Mutating a minibinder against a DUF6036 domain-containing protein

The target is a DUF6036 domain-containing protein from an Acidimicrobiaceae bacterium.

Target sequence: MPTPELSRDVLLDALGEVATIMHRRGQHGRVYVVGGAAMMLAHSVNRATQDIDAAIEEGYSAIVDAARIVAERRGWPRSWLNEGATVYMPRRDQRHGSIIFDHPALTVVVATAEHLLAMKATAARPDDRQDFEALLQQCNYTSLAQVEALVEATFPDEPLGPRQQQWITAIIDDLHPTRQDPGDQRCQDR

Starting binder sequence: MESIDERIDELRRQFEEQFEEEKDELRDEHFSQGGSDDDFPDLKQELRREFRRRYREELRRNF

Structure prediction before any mutation:
Amino acid sequence: MPTPELSRDVLLDALGEVATIMHRRGQHGRVYVVGGAAMMLAHSVNRATQDIDAAIEEGYSAIVDAARIVAERRGWPRSWLNEGATVYMPRRDQRHGSIIFDHPALTVVVATAEHLLAMKATAARPDDRQDFEALLQQCNYTSLAQVEALVEATFPDEPLGPRQQQWITAIIDDLHPTRQDPGDQRCQDR
Amino acid sequence: MESIDERIDELRRQFEEQFEEEKDELRDEHFSQGGSDDDFPDLKQELRREFRRRYREELRRNF
């Protein structure tokens, strides 16, 4: 059964409830948010998400227990806060970002646009296309080579394969169609 | 006759689900042996690297 679509306000309210539960118990925790929730929380994407993909960095048991209570109260799946998409995240010593939630019991860090771009480039998931376009524009990246350099910096020795390269090139071409119309060279002079 | 996009989205969903399952098994083993919450994030990161390797291999093999 799917979670209702989570708006920014609903998401922040749910995280606030997790933090309140933890605070009453004298607990502390830290999460590193990626995926669609990260886009909505810190990168100005106006698109709802169905869950929060986050790595639990501190207070694992406390956060899992509080998140379960929140799910129960709201009738949400237990997986509304999950670590599935964290497979594609950078090394722990590279996980800096924006702190978007000021609470004594819970620190919420959102991945940078560049790290999200690298993660999505590696996953090459078709459903991420809109988010990937937004990240390219935020990072001011206009070529496959720029994305490949970022991926090399973020995931050393894990270069993009042909499928990922094709996916990224198609998106860049759609954002900058002057490559597909060489007779209209004046667009490229900007 | 699934499209390539549908096949990749399904593959990603399966990998995320499998990661959660293996993470839960790793958690149970770690804490049953007296492991701490402080050590668990590094164990999860090792599992993430392995799953990224598997994902790349499946993309190469099948797409």
């Amino acid at each position: 059964m799917p979670t209702p679509e989570l708006s920014r306000d609903v998401l922040l309210d749910a995280l606030g409830e997790v933090a309140t539960i933890m605070h009453r118990r004298g607990q502390h925790g830290r999460v590193y948010v990626v995926g669609g929730a990260a886009m909505m929380l810190a990168h100005s994407v106006n698109r709802a998400t169905q869950d929060i993909d986050a790595a639990i960095e501190e207070g694992y048991s406390a956060i899992v227990d509080a998140a379960r209570i929140v799910a129960e109260r709201r009738g949400w799946p237990r997986s509304w806060l999950n670590e599935g998409a964290t497979v594609y995240m950078p090394r722990r010593d590279q996980r800096h970002g924006s702190i978007i939630f000021d609470h004594p019991a819970l620190t919420v860090v959102v991945a940078t646009a560049e790290h999200l771009l690298a993660m999505k480039a590696t996953a090459a998931r078709p459903d991420d296309r809109q988010d990937f376009e937004a990240l390219l524009q935020q990072c001011n990246y206009t070529s496959l080579a720029q994305v490949e350099a970022l991926v090399e910096a973020t995931f050393p020795d894990e270069p993009l394969g042909p499928r990922q390269q094709q996916w990224i090139t198609a998106i860049i071409d759609d954002l900058h169609p002057t490559r597909q119309d060489p007779g209209d060279q004046r667009c490229q002079d900007r | 006759m699934e499209s390539i996009d549908e096949r990749i989205d399904e593959l990603r969903r399966q990998f995320e689900e499998q990661f959660e399952e293996e993470k839960d098994e790793l958690r149970d083993e770690h804490f049953s042996q007296g492991g701490s919450d402080d050590d668990f994030p590094d164990l999860k990161q090792e599992l993430r690297r392995e799953f990224r390797r598997r994902y790349r291999e499946e993309l190469r093999r099948n797409f």

None of these binders was made or tested, and every structure and binding effect described here is a computed prediction.

The first mutant, D37V, was predicted to impair binding severely. In the starting design, D37 on the binder's second helix only grazed the target's Y60 and S61. With valine there, the binder could not be placed on the target with any confidence, so there were no reliable new contacts to compare. Valine removes a charge and favors helices only weakly, but the faint original contacts did not explain so large an effect. The starting design remained the running best.

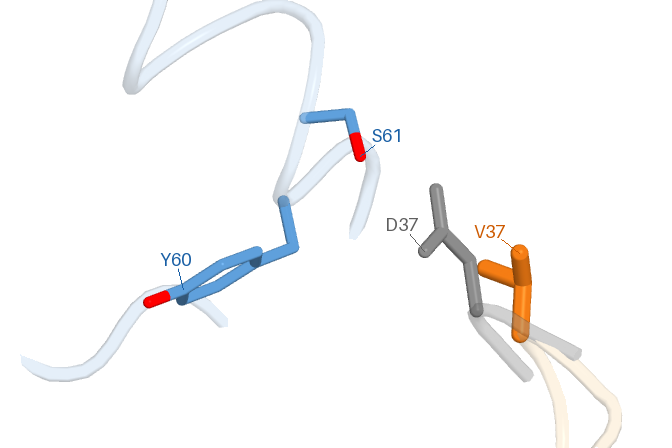
D37V near the target's Y60 and S61, with the mutant laid onto the earlier design's pose, the old side chain gray, the new one orange and target residues blue. Dashes in these pictures mark polar contacts in a single prediction; a bond that most other predictions lack is treated as absent in the text.

With F19M, on the binder's first helix, predicted binding was essentially unchanged. The phenylalanine had rested against the target's E83 and V87, while the methionine lay against A85 and V87. Elsewhere, the binder's R12 gained hydrogen bonding to the target's T122, and its D5 and D9 lost contact with the target's P126. Both side chains at position 19 are hydrophobic and both reached V87, which suggested that an aromatic ring was dispensable. The mutation was not kept.

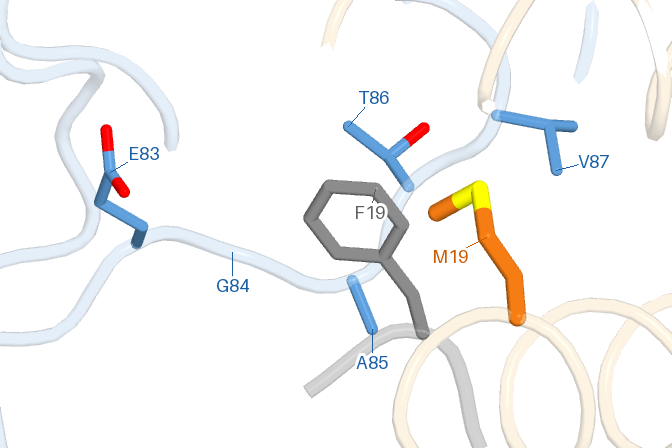
F19M beside the target's stretch from E83 to V87.

Q45E, on the second helix, was expected to enhance affinity greatly. The glutamine had made a hydrogen bond to the target's R95. Glutamate, nearly the same shape but negatively charged, formed a salt bridge with R95 and a hydrogen bond to the backbone of the target's R92. This target loop carries R91, R92 and R95, so an acid probably suited its concentrated positive charge.

The first helix also settled differently. The backbone of the binder's R12 now hydrogen-bonded to the target's Y88, its side chain no longer lay near the positive charge of the target's R125, and the binder's E16 met Y88. These shifts may have contributed. Q45E became the running best.

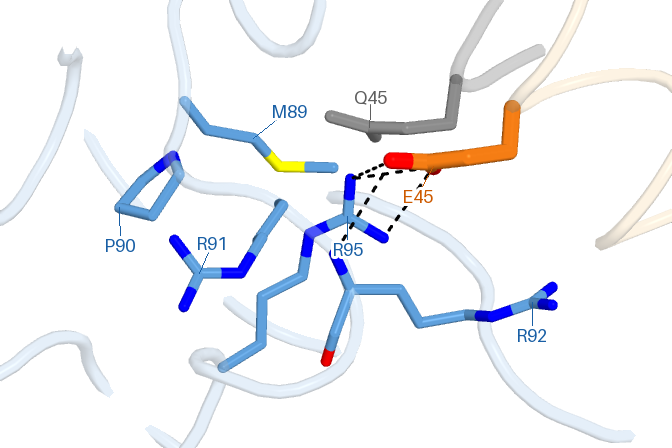
Q45E with the target's M89, P90, R91, R92 and R95.

Adding D39E made no real difference to predicted binding. Neither the aspartate nor the longer glutamate at this second-helix position made lasting contact with the target, so the swap kept the charge and offered nothing new. It was left out.

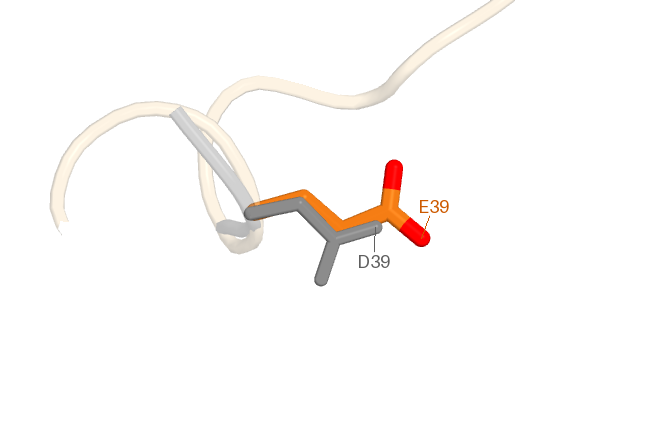
D39E, with no target residue close enough to be drawn.

The mutation R12F was predicted to impair binding substantially. In the running best, the binder's R12 lay against the target's Y88 and A123, with its backbone hydrogen-bonded to Y88. Phenylalanine still touched both residues and also reached the target's R125, but the hydrogen bond disappeared. The binder's I8 and D9 moved against the target's P126, while its E16 lost Y88 and its K44 lost Y60. A side-chain swap leaves the backbone atoms in place chemically, so the missing bond suggested that the rigid ring had shifted the helix. R12 was retained.

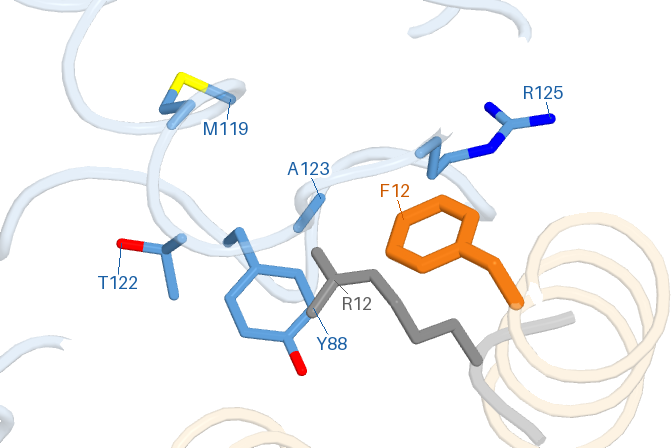
R12F among the target's Y88, M119, T122, A123 and R125.

For R12H, too, predicted binding was sharply reduced. Histidine touched the target's Y88 and R125 but gave up both the A123 contact and the backbone hydrogen bond to Y88, and the wider interface rearranged much as it had with phenylalanine. Since a polar ring fared like a nonpolar one, hydrophobicity alone was an unlikely cause. Arginine's length, flexibility or charge probably mattered, though these mutants could not separate them. The running best stayed as it was.

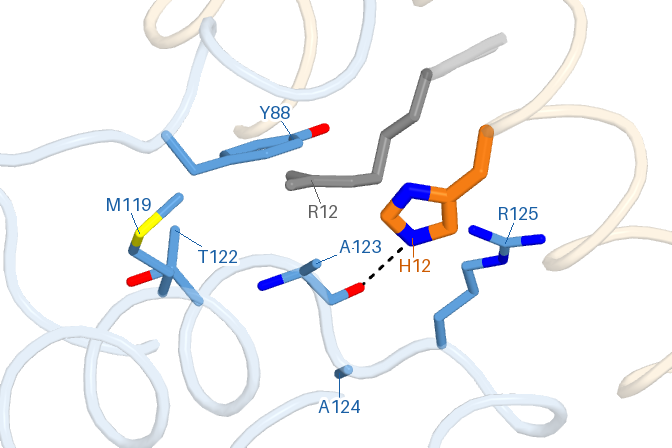
R12H with the target's Y88, M119 and T122 through R125.

E45W was expected to hurt a great deal. Tryptophan leaned against the target's R91, but lost the glutamate's salt bridge with R95 and its hydrogen bond to the R92 backbone. On the other helix, the binder's R12 left the target's Y88 and A123 and returned to the positive R125. Aromatic rings can stack with arginine, yet that contact apparently could not replace a charge pair. Of the residues tried here, only the acid complemented the loop's charge, and E45 stayed.

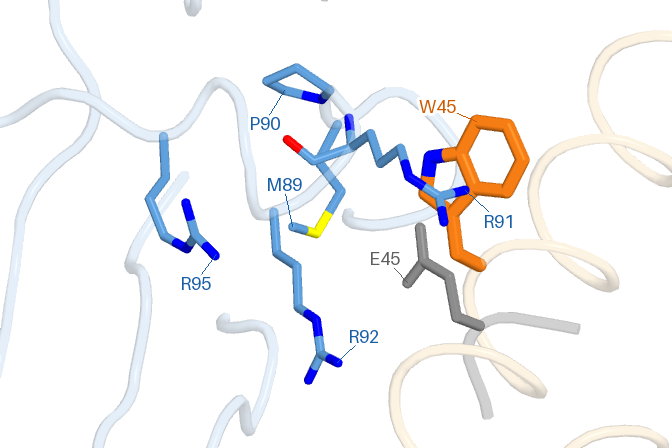
E45W beside the target's M89 through R92 and R95.

Predicted binding held steady with D42E. On the second helix, the aspartate had formed a salt bridge with the target's R92, and glutamate did the same. The long, flexible arginine could presumably meet an acid of either length. The mutation was not carried forward.

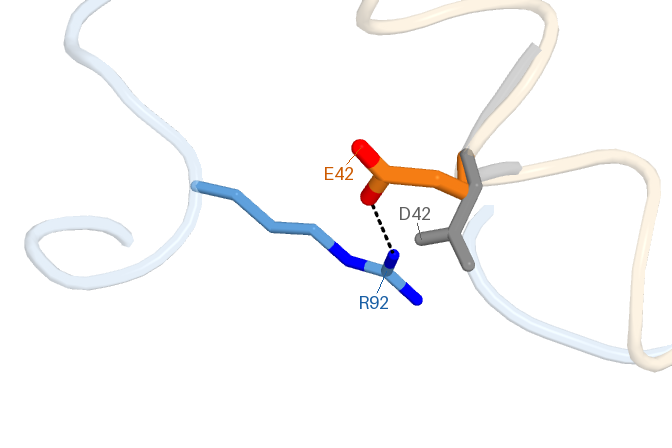
D42E and the target's R92.

K44W was expected to reduce affinity markedly. The binder's lysine had tied separate parts of the target together, donating a hydrogen bond to the backbone of I56, lying along Y60 and E83, and forming a salt bridge with E83. Tryptophan kept only the Y60 contact, and the binder's F19 also lost touch with E83. A slender chain with a positive tip can serve both a backbone carbonyl and an acid, which a bulky neutral ring probably could not. K44 was retained.

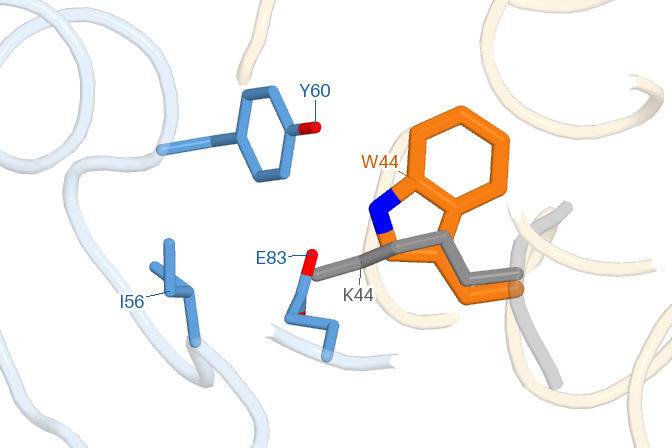
K44W among the target's I56, Y60 and E83.

The first-helix mutation E16A was predicted to improve binding. Glutamate had lain against the target's G84, A85 and Y88 without a salt bridge or hydrogen bond, whereas alanine touched only G84. Burying a charge without a partner is costly, so removing it may have helped, as may alanine's strong preference for helices. Neighboring contacts also changed. The binder's F19 reached the target's T86, and its R48 gained a hydrogen bond to the backbone of the target's M89 while losing a salt bridge with E83. This mutant, carrying Q45E and E16A, became the running best.

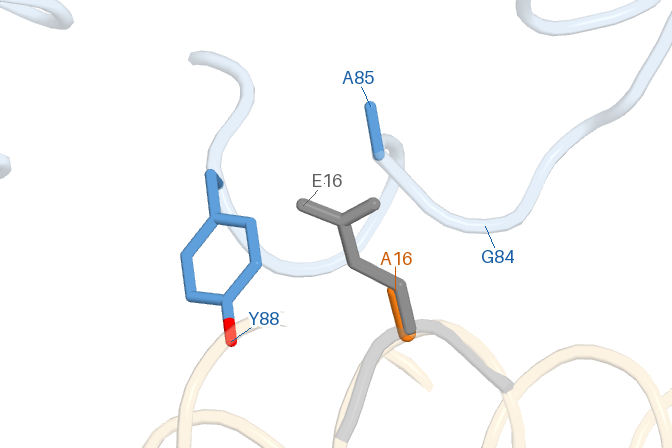
E16A next to the target's G84, A85 and Y88.

I8R left predicted binding about where it was. The isoleucine, early in the first helix, had touched the target's R163. Arginine kept that contact but brought positive charges together, and the binder's D5 lost its salt bridge with R163. These changes looked unfavorable, so the contacts did not readily explain the tolerance, although this end of the interface may simply have contributed little. I8 was kept.

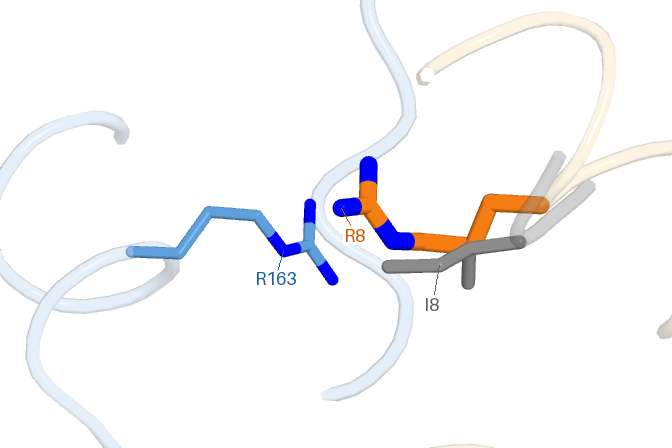
I8R and the target's R163.

D38E was expected neither to help nor to hurt. Position 38, on the second helix, had no persistent target partner with either acid, so the extra length had nothing to act on. The running best was unchanged.

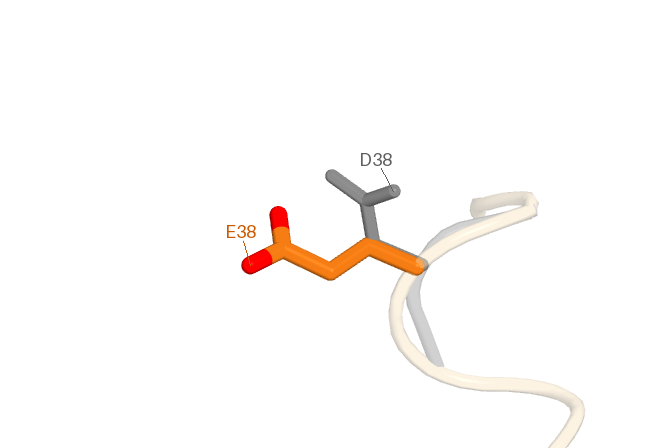
D38E, with no target residue near enough to appear.

With E20L, predicted binding stayed much the same. The first-helix glutamate had touched the target's N82, E83 and G84 and hydrogen-bonded to the backbone of E83 and G84. Leucine still covered E83 and G84 but could not make those bonds. Shedding an acid beside the negative E83 may have offset the loss. The mutation was not adopted.

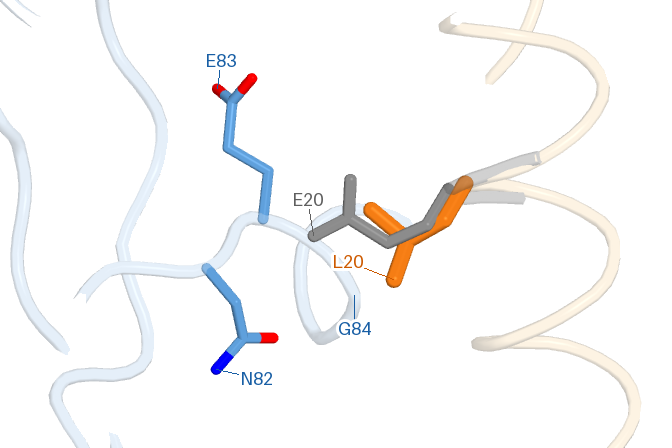
E20L against the target's N82, E83 and G84.

F15Y had no appreciable effect on predicted binding. The binder's phenylalanine only brushed the target's V87 and Y88, and so did tyrosine, whose added hydroxyl found no target partner. F15 stayed.

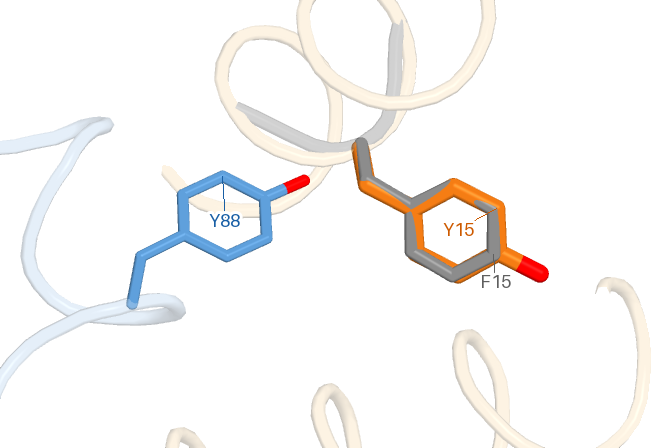
F15Y near the target's Y88.

For I8V, predicted binding was likewise unchanged. Valine, a carbon smaller than isoleucine, still touched the target's R163. Together with I8R, this suggested that binder position 8 was fairly indifferent to size and charge. The mutation was set aside.

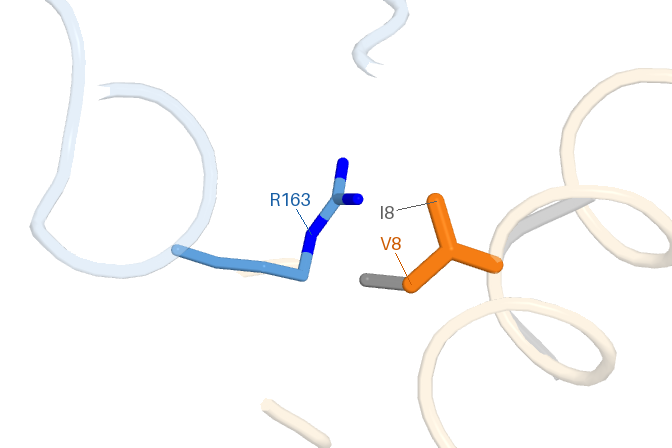
I8V and the target's R163.

The second-helix mutation F40V was expected to leave affinity about the same. Valine maintained the phenylalanine's contact with the target's Y60. The binder's D37 gained a hydrogen bond to the Y60 backbone and its P41 reached the target's E57, while its K23 fitted less closely against E83. A smaller hydrophobic group seemed sufficient here, perhaps helped by those adjustments, but F40 was retained.

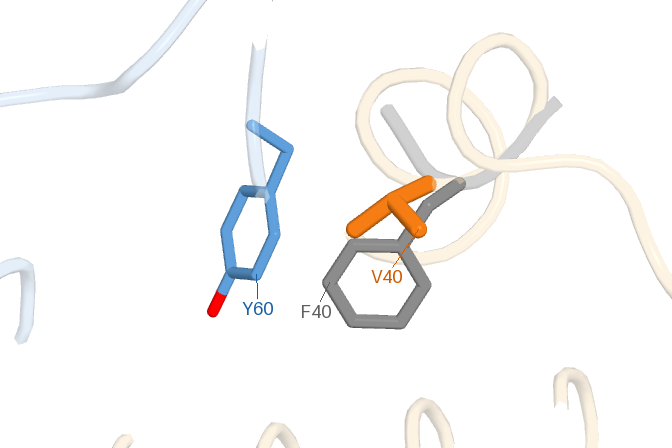
F40V against the target's Y60.

D9Q produced no clear change in predicted binding. The first-helix aspartate had formed a salt bridge with the target's R125. Glutamine instead lay against R125 and hydrogen-bonded to the backbone of A123, while the binder's D5 lost contact with the target's P126. The new interactions apparently balanced the old, and the mutation was not kept.

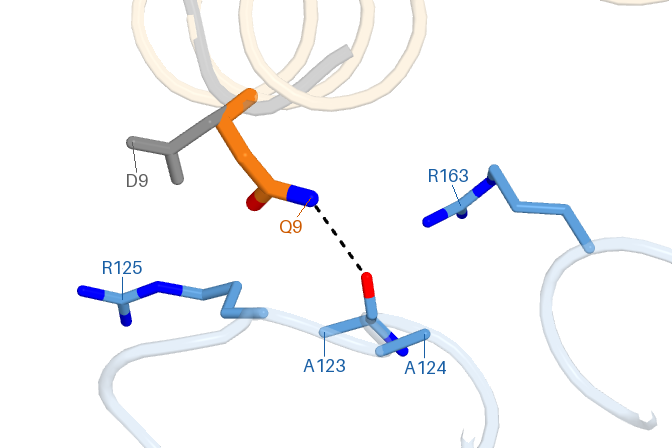
D9Q with the target's A123, A124, R125 and R163.

The best design overall carried Q45E and E16A. It was predicted to bind far better than the starting design, and its interface was modelled with confidence.

Final binder sequence: MESIDERIDELRRQFAEQFEEEKDELRDEHFSQGGSDDDFPDLKEELRREFRRRYREELRRNF

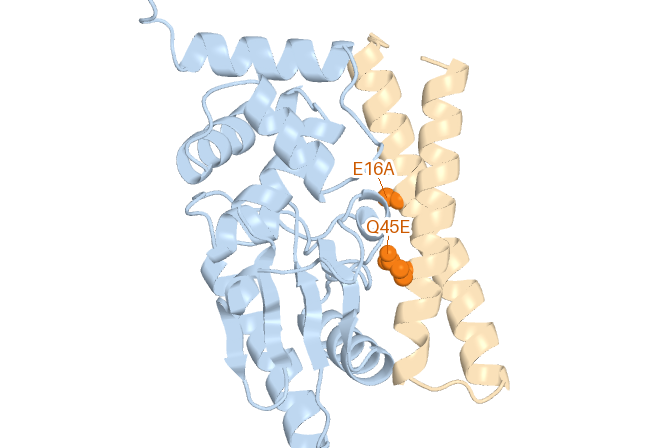
The final complex, with the target pale blue, the binder pale orange and the side chains that differ from the start as orange spheres.

Against this target, the predictions favor an acid at binder position 45, facing the target's R95 and the R92 backbone, with either aspartate or glutamate at 42 to meet the R92 side chain. They favor lysine at 44, linking the target's I56, Y60 and E83, arginine at 12 beside Y88 and A123, and a small, uncharged residue at 16 over G84. They also favor keeping the binder's D37, which hydrogen-bonded to the target's S61 in the final model. The changes to avoid, all predicted to impair binding heavily, are phenylalanine or histidine at 12, tryptophan at 44 or 45, and valine at 37.

Hydrophobic side chains at binder positions 19 and 40 covered the target's V87 and Y60 without needing to be aromatic, and positions 8, 9, 15, 20, 38 and 39 tolerated the mutations tried. The binder's K23, R48, F51, R52 and Y55 also lined the modelled interface, between them meeting the target's Y60, E83, T86 to M89 and E158, but they were never mutated, so their importance remains untested. Overall, the predictions favor charged side chains that have a complementary partner, and a small side chain where a charge would lie against the target unpaired.